The binder covers a patch of loops, edged by a little helix and strand, on the beta subunit of a bacterial C-deglycosylation enzyme. Aromatic and aliphatic side chains lie there beside polar and charged ones.

Target sequence: MTLEASVLRPEAVHATPEGYQIDVHLPWYRSLPLSCLEDINFRLGTDVVDRADLRVRRDGRELTLDELADLVDEQWFVQDALEVLVVKPDSLPAGQALDVELTLATRIPYIIIGPETALVQRTRVERKVVVQ

The starting design, a helical minibinder of 74 residues: SLDDLITRLIKVLLNEGFELNAIASIMYVVEHLLKEDGYVGRSAFLEMLREKSDLSEEQIKRAYEIVAEFLDSQ

Folding the sequences together gives this model.
Amino acid sequence: MTLEASVLRPEAVHATPEGYQIDVHLPWYRSLPLSCLEDINFRLGTDVVDRADLRVRRDGRELTLDELADLVDEQWFVQDALEVLVVKPDSLPAGQALDVELTLATRIPYIIIGPETALVQRTRVERKVVVQ
Amino acid sequence: SLDDLITRLIKVLLNEGFELNAIASIMYVVEHLLKEDGYVGRSAFLEMLREKSDLSEEQIKRAYEIVAEFLDSQ
């Protein structure tokens, strides 16, 4: 399995009372600060998830994507999933198949490619998963 | 430092036209083999990169040549 394909593993999507938890792994071979998550988007079946319906669960916190930008000293480790909470009232229960498309933009802050411009890795994964 | 060497290798691979997702796989293989074997052997590199990427055989061999030439120059 490529690093790109491992970003959304077959068991990554879990049912929650509010919708889903989606476990997202880095497509890079080294850990990155949480502030280096530039963008993340999901399409679940035919429904594009609104940015306002996403939170990241971390150490007992539920953080917006904007709040991650300040976390320059907290790491997204290669071995750990980022736990993304999705609010979706019409979510599918455990055992059902769900088509997921994920796009991810991650900044690699130590690779400078121009004036004050760090390299950004853009990853797209589309997979049918079974909700856990 | 190892971090400086790694950054320079990534930039070399970028200049050679590899996409970042492929470079991630290449660097995964390089770091793994250096840690396990102390060097980047050709057969192990080709086999691992073939598993870890969607690169063609020509691209995998080209990646090895770039990596080997770079590491030999260090």
């Amino acid at each position: 399995m490529t690093l790109e394909a491992s970003v959304l593993r077959p068991e990554a999507v879990h049912a929650t009372p509010e919708g889903y938890q989606i476990d997202v792994h880095l497509p890079w071979y080294r850990s990155l600060p949480l502030s280096c998550l530039e963008d993340i988007n999901f399409r679940l079946g035919t429904d594009v998830v609104d940015r306002a319906d996403l939170r990241v669960r971390r150490d007992g916190r539920e953080l917006t994507l904007d709040e991650l930008a300040d976390l320059v000293d907290e790491q997204w480790f290669v071995q750990d999933a980022l736990e993304v909470l999705v609010v979706k009232p019409d979510s599918l229960p455990a055992g059902q198949a769900l088509d997921v498309e994920l796009t991810l933009a991650t900044r690699i802050p130590y690779i400078i490619i121009g004036p004050e411009t760090a390299l950004v890795q853009r990853t797209r994964v589309e997979r049918k998963v079974v909700v856990q | 430092s190892l971090d400086d060497l790694i950054t320079r290798l990534i930039k070399v691979l970028l200049n050679e036209g590899f996409e970042l997702n492929a470079i991630a796989s290449i660097m995964y293989v390089v770091e793994h083999l250096l840690k396990e074997d102390g060097y980047v052997g050709r057969s192990a590199f080709l086999e691992m990169l073939r598993e870890k990427s969607d690169l063609s055989e020509e691209q995998i061999k080209r990646a090895y040549e770039i990596v080997a030439e770079f590491l030999d120059s260090q």

All structures here are predicted, and every binding outcome is computed from them rather than measured. Each design edits the reference, meaning the best binder so far, and is compared with it.

## Design 1: A24G

Binder A24, in helix 2, rests against target W28. If A24G removes its methyl group, does binding suffer?

Result: No, predicted binding holds about steady, and the reference stays. Glycine only grazes target L3, W28 and Y29. Binder E31 gains a hydrogen bond to target Y29, perhaps offsetting contacts lost by binder L14 and N21.

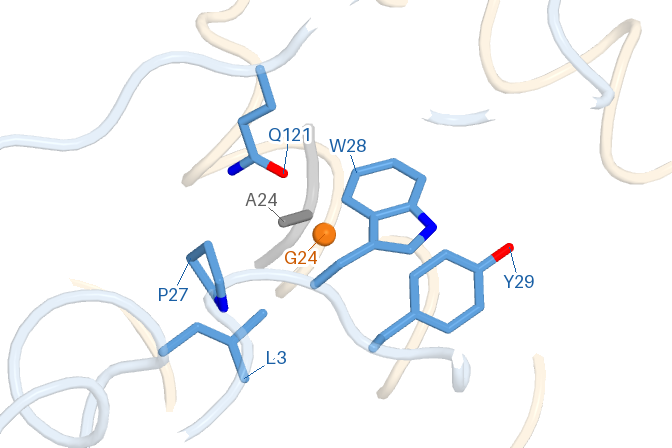
A24G beside target L3, W28 and Y29, with the old side chain gray, the new residue orange and target residues blue. These views use one predicted model apiece and draw its polar contacts as dashes; only those that persist from model to model count as bonds in the text.

## Design 2: M27Y

Binder M27, in helix 2, lies against target Y29. After M27Y, does binding go down?

Result: Yes, predicted binding goes down, so methionine stays. The binder cannot be placed reliably on the target. A rigid ring may not fit where a flexible chain does.

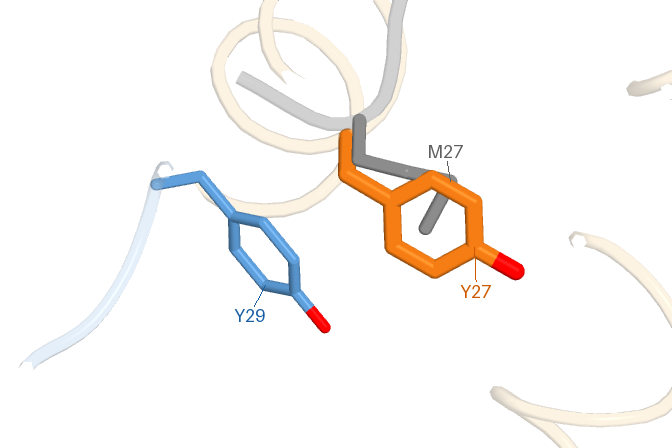
M27Y beside target Y29.

## Design 3: E31D

Binder E31, in helix 2, touches target Y29 and forms a salt bridge with target R30. Does E31D raise, lower or preserve binding?

Result: It raises predicted binding and becomes the reference. Aspartate keeps the Y29 contact but gives up the salt bridge, and binder L14 loses contact with target L119. These contacts do not explain the gain.

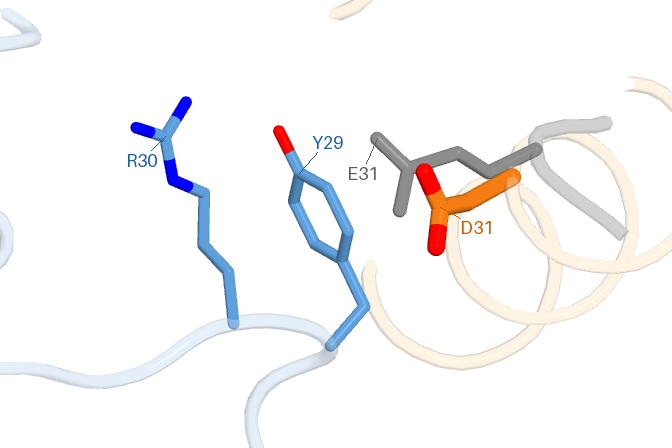
E31D with target Y29 and R30.

## Design 4: L20I

Binder L20, in helix 2, nestles among target W28, L119 and Q121. Would binding suffer with L20I?

Result: No, modelled binding improves, and the edit is carried forward. Isoleucine keeps the same partners, while binder T7 and N21 settle against target I111 and Q121, respectively. Branching nearer the backbone may suit this reference's fit.

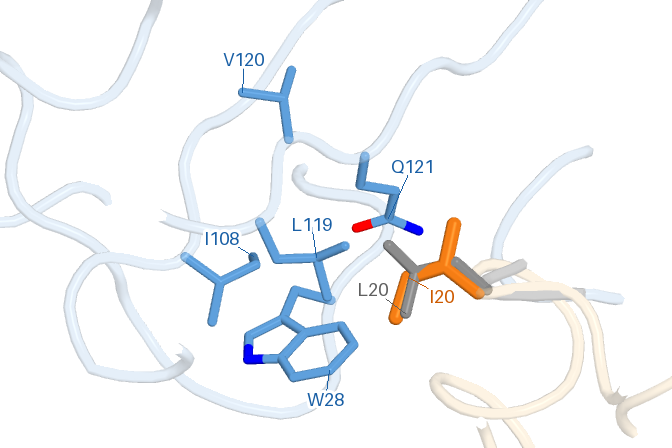
L20I among target W28, L119 and Q121.

## Design 5: D31L

Binder D31 touches target Y29. Does binding fall when D31L removes its charge?

Result: No, predicted binding stays about level, and the reference keeps aspartate. Leucine also meets target Y29, although binder Y28 loses its contact with that ring. The charge appears dispensable.

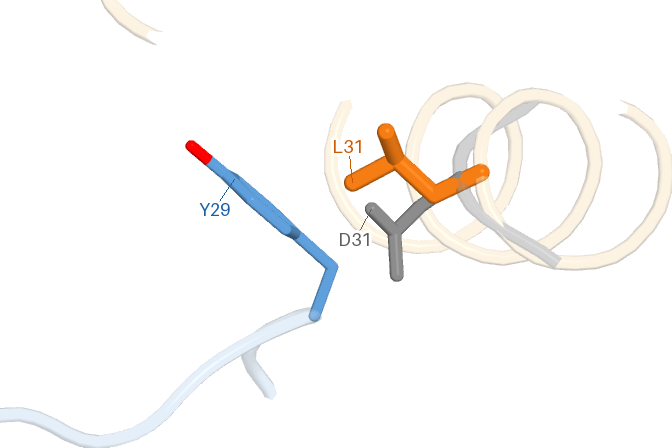
D31L beside target Y29.

## Design 6: A24L

Binder A24 offers target W28 just a methyl group. Does the larger side chain of A24L strengthen, weaken or preserve binding?

Result: It greatly weakens predicted binding and is set aside. No dependable bound arrangement emerges, which suggests there is too little room for leucine.

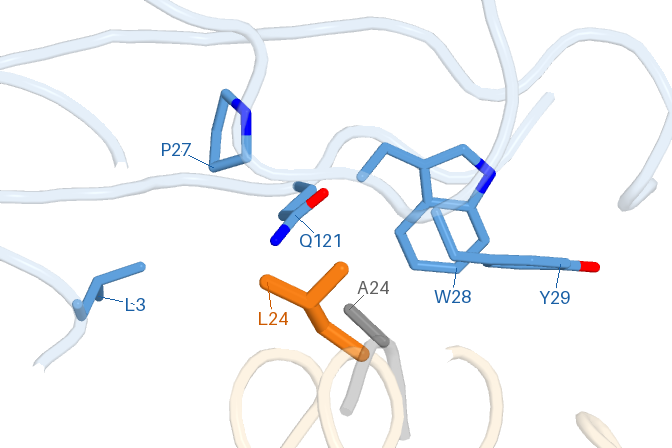
A24L near target P27, W28 and Y29.

## Design 7: A24N

A24N puts a polar amide in place of that same methyl against target W28. Would binding suffer?

Result: Yes, predicted binding suffers badly, and alanine stays. Asparagine touches W28 and hydrogen bonds to the backbone of target P27 and Y29. Other polar contacts appear too, but binder N21 loses its packing with target Q121 and its hydrogen bond to target T123. Accommodating and burying the amide may cost more than the new bonds repay.

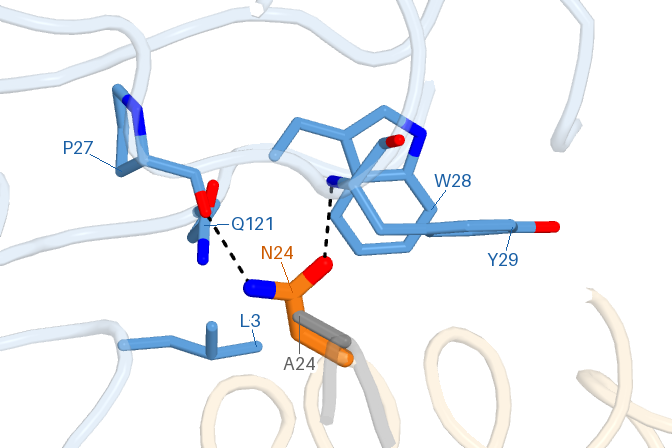
A24N with target P27, W28 and Y29.

## Design 8: K11Y

Binder K11, in helix 1, hydrogen bonds to the backbone of target I112. After K11Y, does binding go down?

Result: No, computed binding goes up, giving a new reference. Tyrosine still bonds to that backbone and also leans on target I111, so its ring plausibly suits this hydrophobic loop. Elsewhere, binder K52 gains a backbone hydrogen bond with target L3, while the packing that binder T7 and N21 gained in design 4 lapses.

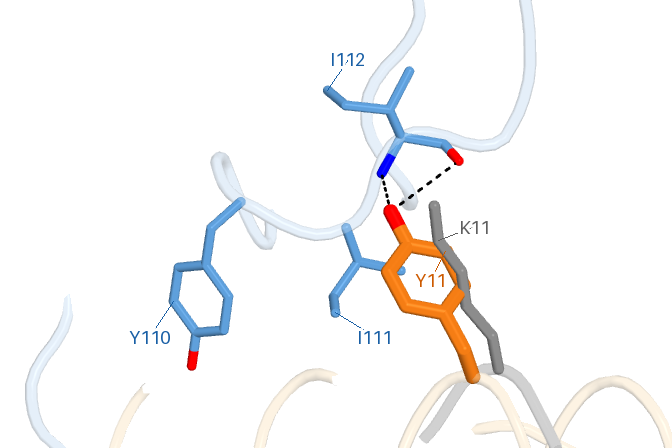
K11Y alongside target Y110, I111 and I112.

## Design 9: K52H

Binder K52, in helix 3, bonds to target L3 backbone to backbone. Does K52H raise, lower or preserve binding?

Result: It lowers predicted binding sharply, so lysine stays. Histidine loses the bond and merely brushes target M1, T2 and L3. Its ring may keep the two backbones from lining up.

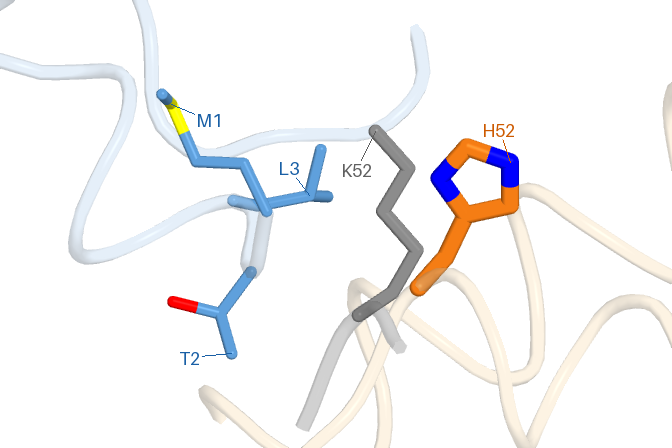
K52H near target M1, T2 and L3.

## Design 10: A24I

Binder A24 still sits against target W28. Would binding suffer with the branched side chain of A24I?

Result: Yes, modelled binding suffers severely, and the edit is dropped. The binder's placement becomes uncertain. As with leucine, crowding is the likely cause.

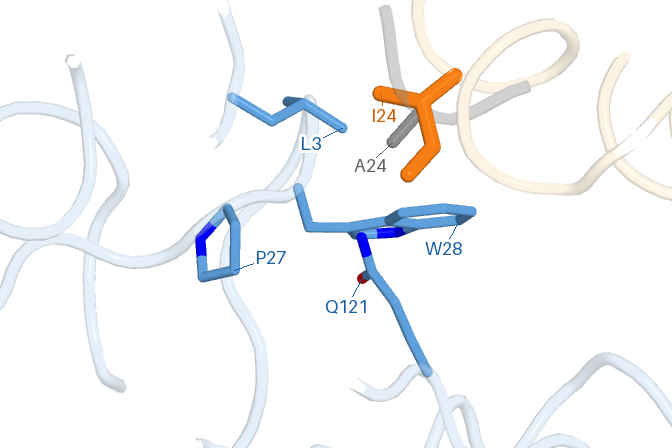
A24I near target L3, P27 and W28.

## Design 11: N21Y

Binder N21, in helix 2, hydrogen bonds to target E4, Q121, T123 and the backbone of R122. Does binding fall after N21Y?

Result: Yes, predicted binding falls steeply, and asparagine stays. Tyrosine keeps touching target E4 but makes none of those bonds. A long ring with one hydroxyl probably cannot replace a compact amide in this network.

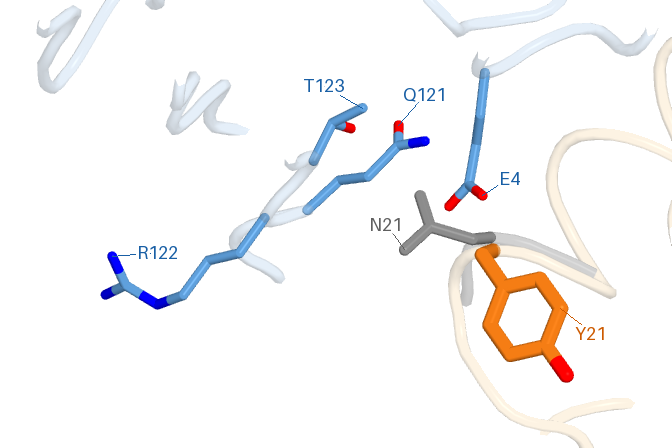
N21Y with target E4, Q121, R122 and T123.

## Design 12: S25V

Binder S25, in helix 2, scarcely reaches target L3. Does S25V increase, decrease or maintain binding?

Result: It greatly decreases predicted binding, so serine stays. Valine makes fuller contact with target L3, but binder Y28 loses its own. The new contact may displace a more useful one.

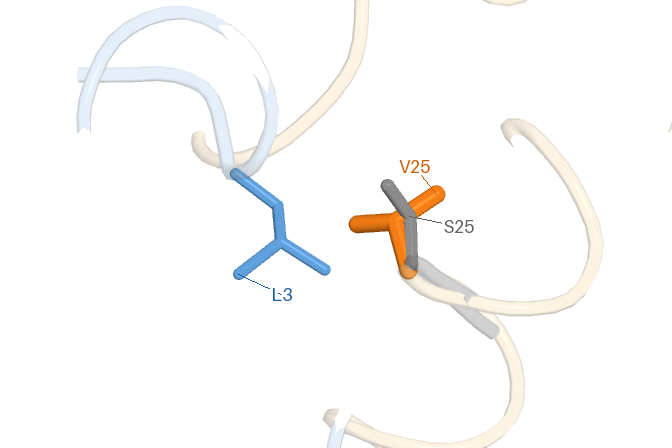
S25V beside target L3.

## Design 13: I6M

Binder I6, in helix 1, touches target Y29. If I6M is made, does binding suffer?

Result: No, predicted binding improves, and this becomes the reference. Methionine keeps the Y29 contact, and binder D3 now nestles against target R30, although binder N21 loses its bond to target T123. An unbranched chain may adapt better to the ring.

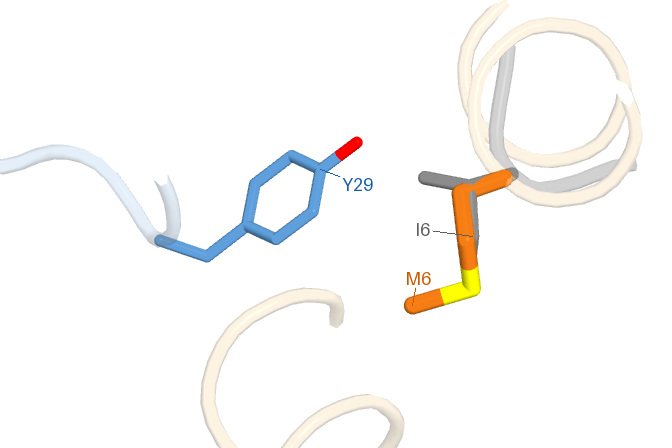
I6M beside target Y29.

## Design 14: A24G

Binder A24 meets target W28 in a reference that has changed since design 1. Does binding go down with A24G now?

Result: Yes, computed binding goes far down, and alanine stays. Glycine again only skims target L3, W28 and Y29, while binder N21 and Y28 regain contacts with target T123 and Y29, respectively. The methyl's packing or helix stabilization may matter more in this setting, though the contacts do not show why.

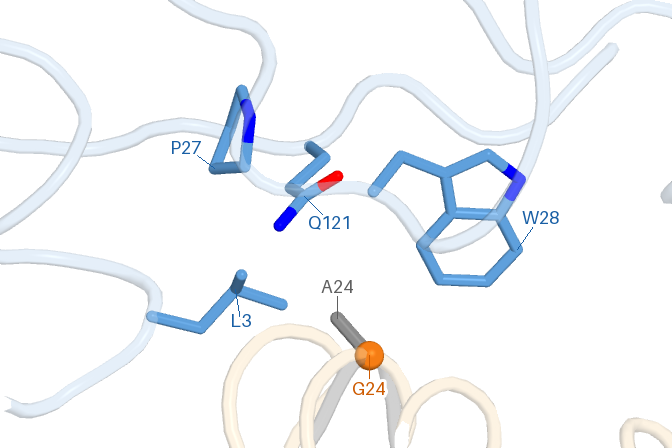
A24G near target L3, P27 and W28.

## Design 15: D31M

Binder D31 lies against target Y29. Does the longer, uncharged side chain of D31M raise, lower or preserve binding?

Result: It roughly preserves predicted binding, and the reference stands. Methionine meets the same ring with no other contact changing, suggesting room to spare.

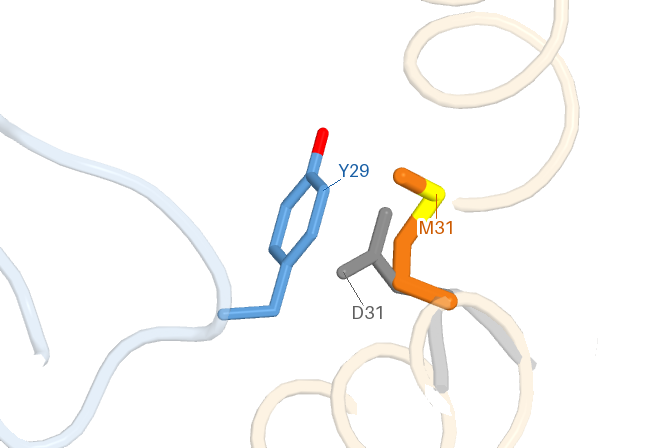
D31M beside target Y29.

## Design 16: I20R

Binder I20 contacts target W28, L119 and Q121. Would binding suffer if I20R placed a charge there?

Result: Yes, predicted binding suffers, so isoleucine stays. Arginine keeps target L119 and bonds to the backbone of target V120, but leaves W28 and Q121. That bond probably cannot repay the lost packing.

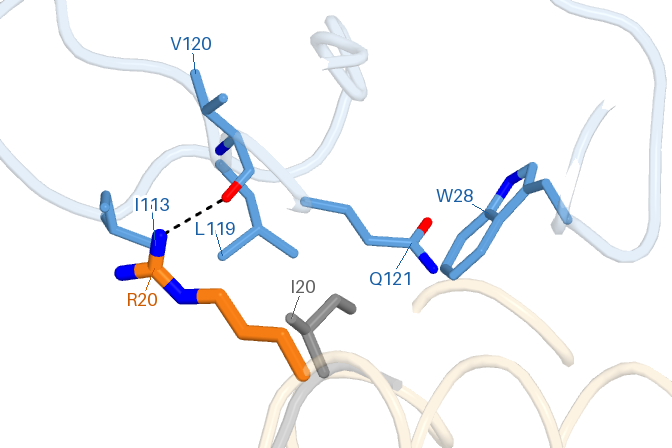
I20R among target W28, L119, V120 and Q121.

## Design 17: D31Y

D31Y puts an aromatic ring where the binder's aspartate meets target Y29. Does binding drop?

Result: No, modelled binding stays about level, and aspartate remains. Tyrosine touches target Y29, as binder Y28 now does too, with no clear benefit. This position seems tolerant of bulk.

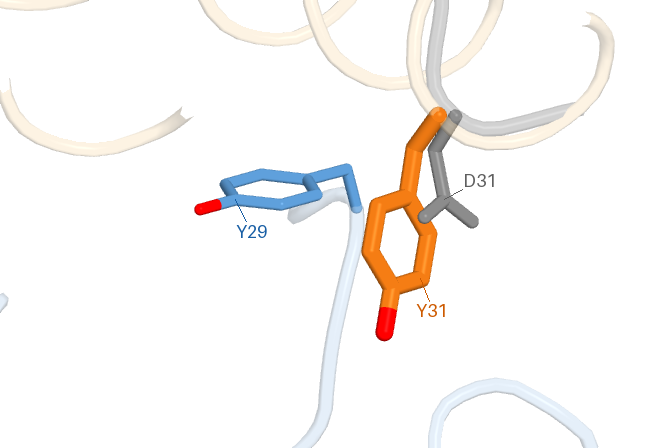
D31Y beside target Y29.

## Design 18: L14P

Binder L14, in helix 1, rests on target L119. Does L14P strengthen, weaken or preserve binding?

Result: It weakens predicted binding, and leucine stays. Proline makes no lasting contact with the target. Lacking a backbone amide hydrogen, it may also distort the helix.

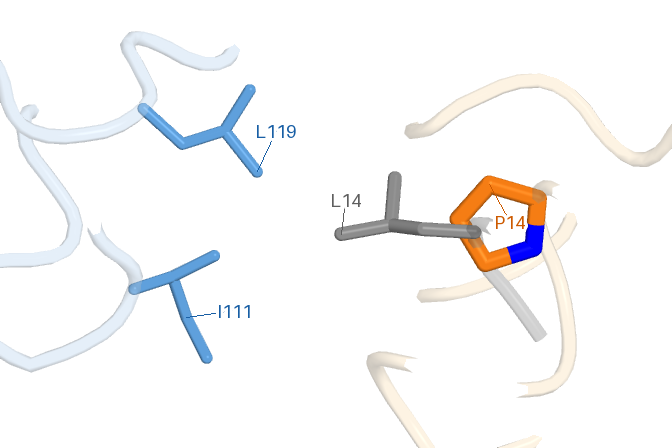
L14P near target I111 and L119.

## Design 19: I20L

Binder I20 sits among target W28, L119 and Q121. Would binding suffer if I20L restored the starting residue?

Result: No, predicted binding holds about steady, and the reference keeps isoleucine. Leucine touches the same partners, so the advantage in design 4 seems to depend on the surrounding sequence.

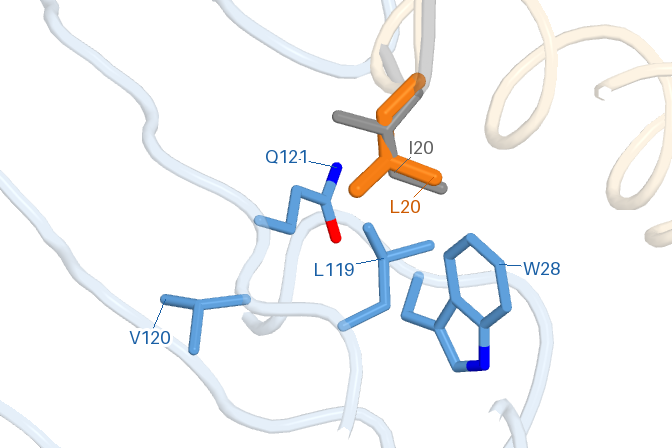
I20L among target W28, L119 and Q121.

## What the target wants

The best overall is design 13, which carries I6M, K11Y, L20I and E31D. It is predicted to bind far better than the start, and its interface is modelled with confidence.

Final sequence: SLDDLMTRLIYVLLNEGFEINAIASIMYVVDHLLKEDGYVGRSAFLEMLREKSDLSEEQIKRAYEIVAEFLDSQ

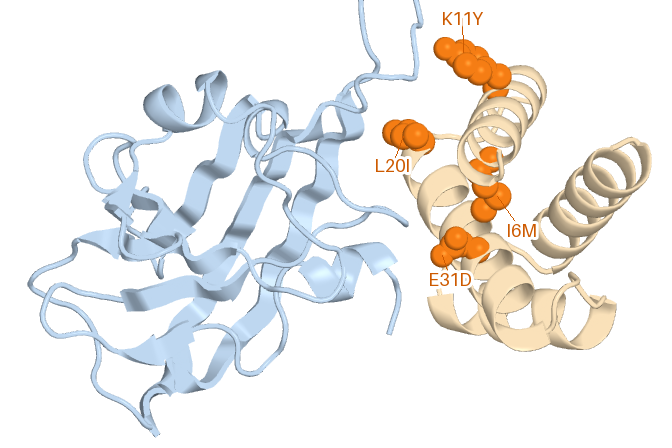
The whole final complex, with the target pale blue, the binder pale orange and side chains that differ from the start as orange spheres.

Along binder helix 1, the predictions favor methionine at 6 against target Y29, tyrosine at 11 against target I111 and the I112 backbone, and leucine at 14 against target L119. Binder D3 pairs with target R30, and binder I10 meets target W28, Y29 and I111, though no edit tests either.

In binder helix 2, they favor isoleucine or leucine at 20 and alanine at 24, both against target W28. They also favor asparagine at 21 for its hydrogen bonds, a small serine at 25 and a flexible methionine at 27. Position 31 accepts aspartate, leucine, methionine or tyrosine about equally, with aspartate preferred to glutamate. In helix 3, lysine at 52 keeps the backbone bond to target L3.

The predictions argue against enlarging binder position 24, and glycine there is a risk that depends on the rest of the sequence. They also disfavor proline at 14, arginine at 20, tyrosine at 21 or 27, valine at 25 and histidine at 52. On this surface, they tend to favor keeping a close fit over gaining a new contact at its expense.